Fitting a minibinder to a glutamyl-tRNA reductase dimerisation domain protein

How can a small protein cover exposed nonpolar side chains while also accommodating the charges around them? This mostly helical site mixes valines, a methionine and tryptophans with acidic residues and arginines. It belongs to a bacterial tetrapyrrole biosynthesis glutamyl-tRNA reductase dimerisation domain-containing protein.

Target sequence: MSEQVLKTLQGVVTDAIEERRGLVVYSRLEPVEIDRLARRVERETIEKVRGLLPASTDDQRVAGLRNRLRRMEEELEQLGGLVDIRDQSRQMQNDEIVWQAFEDIAWMLGIE

Starting minibinder, 88 residues: MDIKDLIKKILPNLKKYELKIKKKESEEDKGEWYDVEVELTGYFPGGIEVTRTPKVQVYKNHFPFKVKRIILRLARMIRRYLRRKGLL

A model of the two together, with the target as the first chain:
């Protein structure tokens, strides 16, 4: 994977993490709207990263990222639609699943 | 899974932690906001101690919901620090 592609991917993922953090942790939005917008950021990030990855079959980092994105996409589908805002335990568990995915992807990309 | 279990999941080598939360009404927007200080200290093998403590403003009716997310963010900040220091 070229250094220029890697740098672009690092920027995309860093921006997504910051946007999601702003929504989930700091925003004044209602919890239902936070959840809806956070899911949009998550799915858009998967699509952007997948679209920027080179078509190489021999690059182990590219293959690892594709597999982790596939897992993340499956995890998001298993979260389903909007969760009842009164079920804080499930919301926190779902949120941690997403943060773990972002952190795994960031780590694979060498993001500080 | 409750917040204690999630903290331990985020910080698997954690021996114990201390959590302090302070809230007061915001000076700038009385009646609608708390100024919140959350302090999370983790204790790890080898006598390692790590503390993180942000200050944030939280809507009063969001307080219990948001404070848990802030605590877990602090746990993740501690994990990132340990990883950068090669302690994970």
């Amino acid at each position: 994977m070229s250094e220029q592609v890697l740098k672009t991917l690092q920027g995309v993922v860093t921006d997504a993490i910051e946007e999601r953090r702003g929504l989930v942790v700091y925003s004044r939005l209602e919890p239902v709207e936070i959840d809806r917008l956070a899911r949009r950021v998550e799915r858009e990030t998967i699509e952007k990263v997948r679209g920027l990855l080179p078509a190489s079959t021999d690059d182990q980092r590219v293959a690892g990222l594709r597999n982790r994105l596939r897992r993340m996409e499956e995890e998001l589908e298993q979260l389903g639609g909007l969760v009842d805002i009164r079920d804080q335990s499930r919301q926190m568990q779902n949120d941690e699943i997403v943060w773990q995915a972002f952190e795994d992807i960031a780590w694979m990309l060498g993001i500080e | 899974m409750d917040i204690k279990d999630l903290i331990k999941k985020i910080l698997p080598n954690l021996k114990k932690y201390e959590l302090k939360i302070k809230k007061k009404e915001s000076e700038e927007d009385k009646g609608e906001w708390y100024d919140v200080e959350v302090e999370l200290t983790g204790y790890f093998p080898g006598g390692i101690e790590v503390t993180r403590t942000p200050k944030v403003q939280v809507y009063k009716n969001h307080f219990p919901f948001k404070v848990k997310r802030i605590i877990l963010r602090l746990a993740r900040m501690i994990r990132r620090y340990l990883r950068r220091k090669g302690l994970l």

Every structure and outcome here is a computed prediction, with no experiment behind it. Each mutant is made from, and compared with, the incumbent, the best design so far. Mutations are always in the binder.

1. Q: Binder W33, on the second strand, rests against target R28. What does W33Q do? A: The mutant ranks worse, and the starting design stays. Its placement is uncertain, but a broad aromatic ring plausibly offers arginine a better surface than a small amide does.

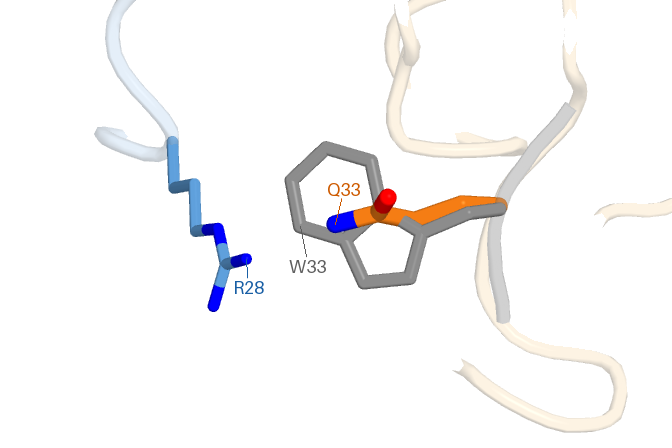
W33Q laid onto the earlier pose near target R28, with the old side chain gray, the new one orange and target residues blue. In every panel, a dashed line is a polar contact in that particular model; the text goes by what most predictions agree on, which may be fewer bonds.

2. Q: On the binder's second helix, F65 grazes target P31, Q88 and Q91, while R69 touches target V24 and forms a salt bridge with D95. How does F65W with R69Q fare? A: The modelled interaction gets far stronger, and this becomes the incumbent. W65 settles against target I34 and Q88, Q69 meets target V24 and V25, and binder K66 gains a hydrogen bond to the target's L23 backbone. Better packing may outweigh the lost salt bridge, though neither mutation can be credited alone.

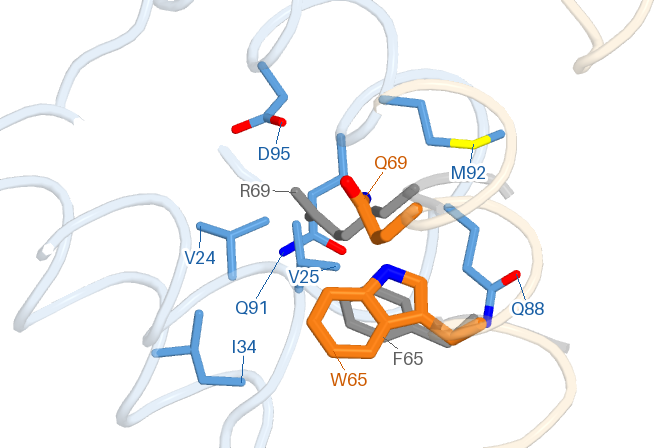
F65W and R69Q among target V24, V25, I34, Q88, Q91 and D95.

3. Q: L6, on the first helix, touches target M92 and Q93. K68, on the second, touches target M92 and hydrogen-bonds to Q88. What follows from L6K with K68R? A: The pair is predicted to impair binding severely and is dropped. No reliable arrangement emerges; a new charge beside methionine could be costly, as could the bulkier arginine.

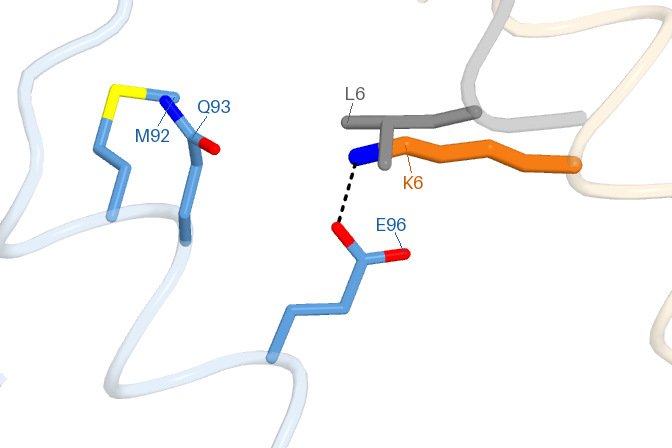
L6K beside target M92, Q93 and E96.

4. Q: N61, early in the second helix, has no steady partner. What if N61S accompanies K68R, at the lysine contacting target Q88 and M92? A: This ranks far worse, with no dependable placement. Suspicion falls on the shared K68R, whose wider tip may fit poorly, but it is not tested alone.

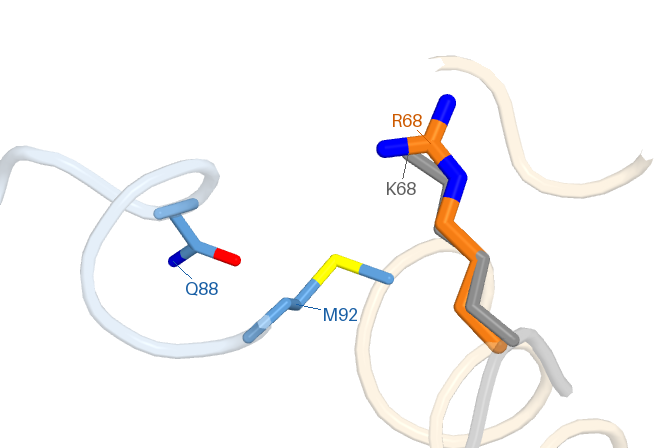
K68R beside target Q88 and M92.

5. Q: I10, on the first helix, touches target E96. K66, on the second, hydrogen-bonds to the target backbone at L23, V24, V25 and S27. What do I10L and K66R do together? A: The modelled interaction gets much weaker, and the new contacts are unresolved. Lysine's compact ammonium group may suit that cluster of backbone oxygens, although the changed branching at position 10 could also matter.

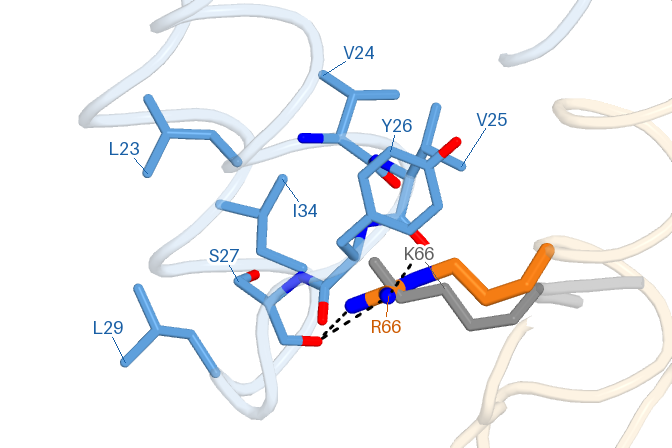
K66R near target L23, V24, V25, Y26 and S27.

6. Q: Along the second helix, I70 brushes target V25, while R76 pairs with target E96 and lies against W99. How does I70V with R76I rank? A: Far worse, and the binder cannot be placed with confidence. Isoleucine cannot form the salt bridge, a likely cost, though shortening residue 70 may contribute.

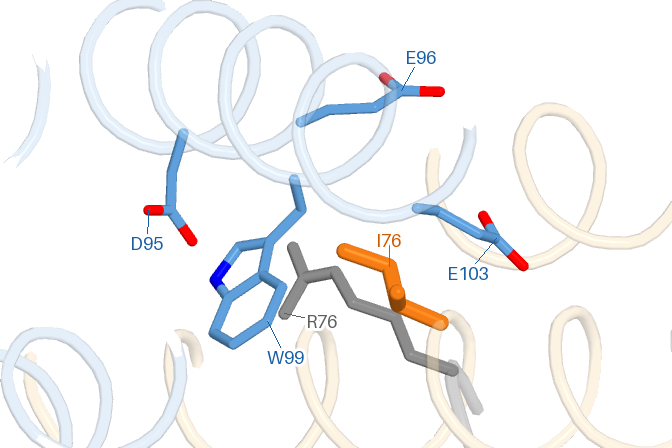
R76I among target D95, E96, W99 and E103.

7. Q: R83, near the end of that helix, lies against target W107. What does R83K alone do? A: It is predicted to be strongly deleterious, leaving the geometry uncertain. Charge is preserved, so the likely loss is arginine's flat guanidinium group, which can stack on an indole ring.

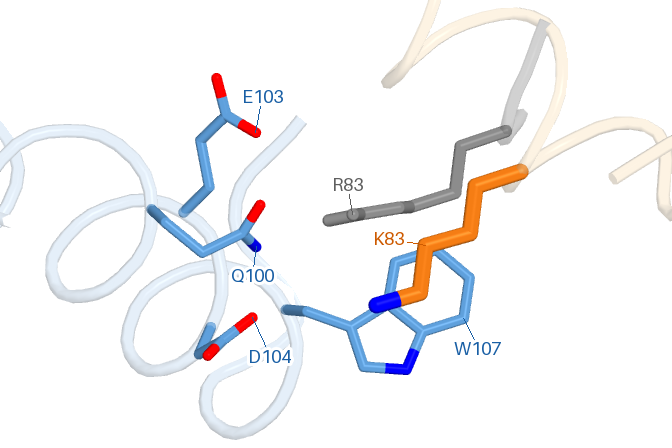
R83K near target Q100, E103, D104 and W107.

8. Q: R80, a turn earlier, sits near the like charge of target R21. What comes of R80N? A: The mutant ranks far worse and has no trustworthy pose. That contact does not explain the result; perhaps arginine's attraction to nearby target acids outweighs the repulsion.

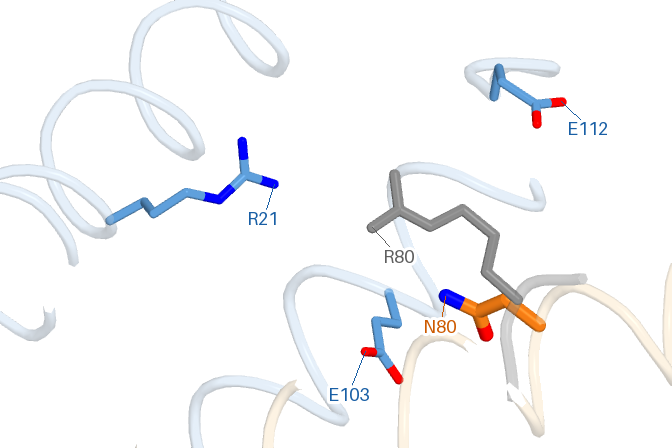
R80N with target R21, E103 and E112.

9. Q: W65 contacts target I34 and Q88, and R83 contacts target W107. What about W65A with R83I? A: Predicted binding is greatly impaired, and no clear arrangement appears. Both mutations remove broad, flat groups, probably loosening both ends of the helix.

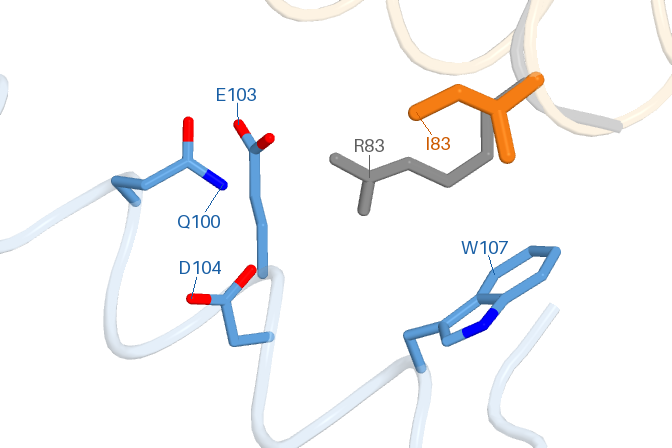
R83I laid onto the earlier pose near target Q100, E103, D104 and W107.

10. Q: R83 meets target W107, and its neighbor R84 forms a salt bridge with target E112. How does R83K with R84K fare? A: The modelled interaction is far weaker, its geometry undetermined. R83K already does this alone, so we learn little about position 84.

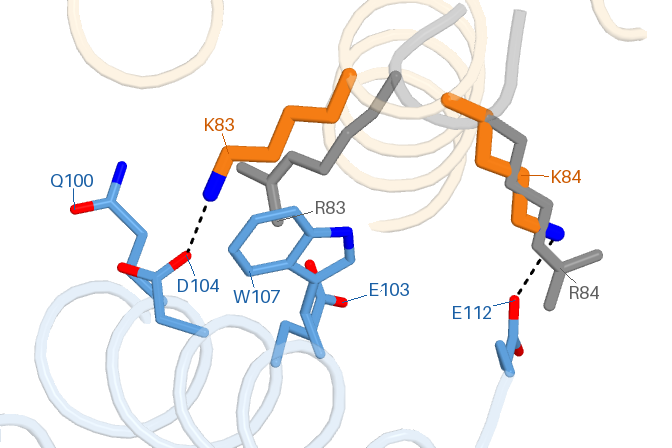
R83K and R84K near target D104, W107 and E112.

11. Q: Also on the second helix, H62 touches target R28 and hydrogen-bonds to the L29 backbone, while L72 rests on target M92. What do H62N and L72F bring? A: Together they rank far worse, without a reliable placement. Phenylalanine might crowd the methionine, or asparagine might lose histidine's contacts; we cannot separate the two.

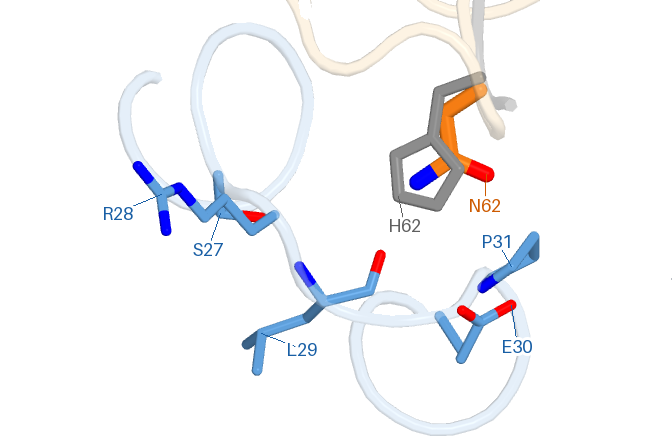
H62N laid onto the earlier pose beside target S27 through P31.

12. Q: N61 still lacks a steady target contact. What does N61K do? A: It is predicted to improve binding and joins the incumbent. K61 forms a salt bridge with E30 in a target loop, suggesting that added length and positive charge reach a partner asparagine misses.

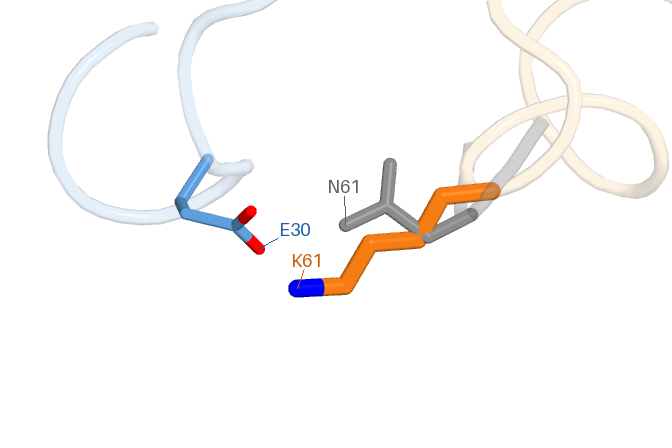
N61K beside target E30.

13. Q: R76 contacts target E96 and W99, and R83 now pairs with target D104 while touching W107. What happens with R76I and R83L? A: The combination is predicted to be highly deleterious, and its pose is uncertain. Each arginine serves both an acid and an aromatic ring, a double role that aliphatic side chains presumably cannot fill.

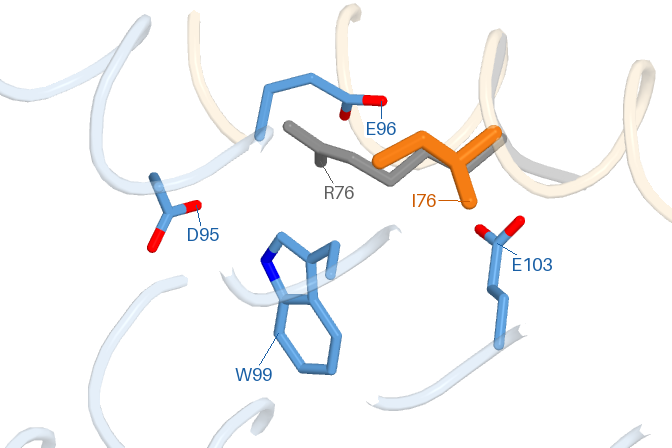
R76I laid onto the earlier pose near target D95, E96, W99 and E103.

14. Q: P54, on the third strand, has no steady contact, while R73, on the second helix, presses against positively charged target R21. How does P54L with R73T fare? A: It ranks better and becomes the incumbent. T73 rests on target V25, and L54 skims target V25 and Y26. Binder W65 and K66 gain hydrogen bonds to target Q91 and the V25 backbone respectively, while binder H62 leaves target R28. Relief of repulsion is a plausible reason, but neither mutation is isolated.

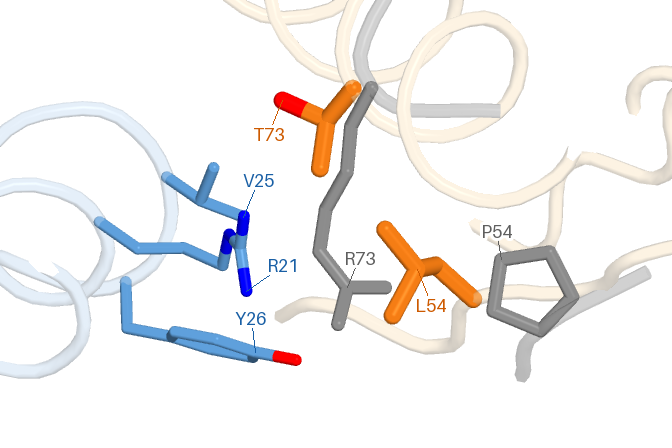
P54L and R73T near target R21, V25 and Y26.

15. Q: L54 lightly contacts target V25 and Y26, and R76 still engages target E96 and W99. What of L54P with R76M? A: The modelled interaction gets much weaker. P54 touches target Y26, and M76 keeps target W99 but loses the salt bridge. Among other shifts, binder K9 replaces binder R79 as a partner of target E96, and W65 leaves target I34. As with isoleucine, lost charge at 76 is a likely cause, though the restored proline may share the blame.

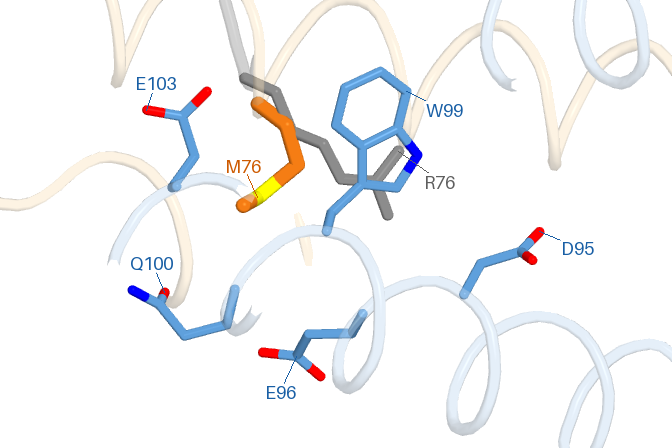
R76M among target D95, E96, W99, Q100 and E103.

16. Q: W33 lies against target R28, while H62 now touches target E30 and P31 and hydrogen-bonds to E30. What do W33Y and H62Y do? A: They are predicted to be about neutral, so the incumbent stays. Y33 keeps target R28 and Y62 touches target E30 and P31, but the hydrogen bond and binder K61's salt bridge disappear. The rings may preserve enough packing to compensate.

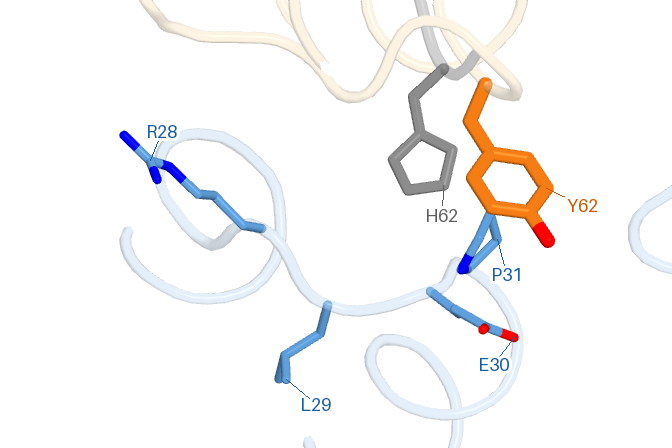
H62Y beside target R28, L29, E30 and P31.

The best design is mutant 14, which carries P54L, N61K, F65W, R69Q and R73T and ranks far better than the start.

Final sequence: MDIKDLIKKILPNLKKYELKIKKKESEEDKGEWYDVEVELTGYFPGGIEVTRTLKVQVYKKHFPWKVKQIILTLARMIRRYLRRKGLL

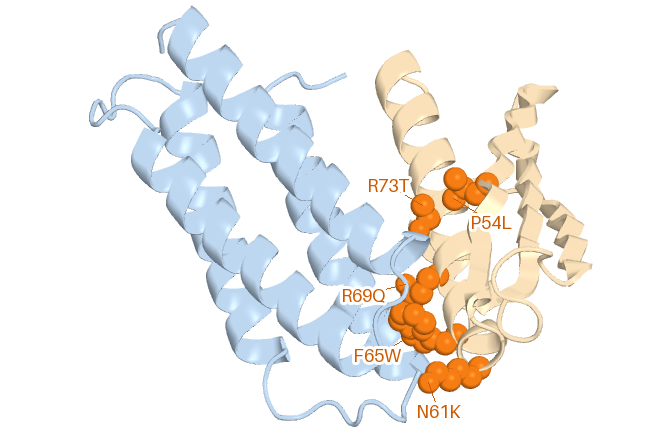
The final complex, with the target pale blue, the binder pale orange and side chains that differ from the start as orange spheres.

So what does this target want? The predictions favor an interface carried by the binder's second helix. At its beginning they favor lysine at 61 for target E30, tryptophan at 65 for target I34, Q88 and Q91, and lysines at 66 and 68 for the target's backbone and Q88. In the middle they favor uncharged Q69 and T73 beside target V24 and V25, and leucine at 72 against target M92. Toward the end they favor arginines at 76, 80 and 83, facing the target's acids and tryptophans. Off the helix, they favor an aromatic ring at 33 against target R28.

Single mutations support the choices at 33, 61, 80 and 83; the rest are inferred from pairs. The predictions disfavor replacing the arginines at 76, 80 and 83, removing the ring at 33, and treating lysine and arginine as interchangeable.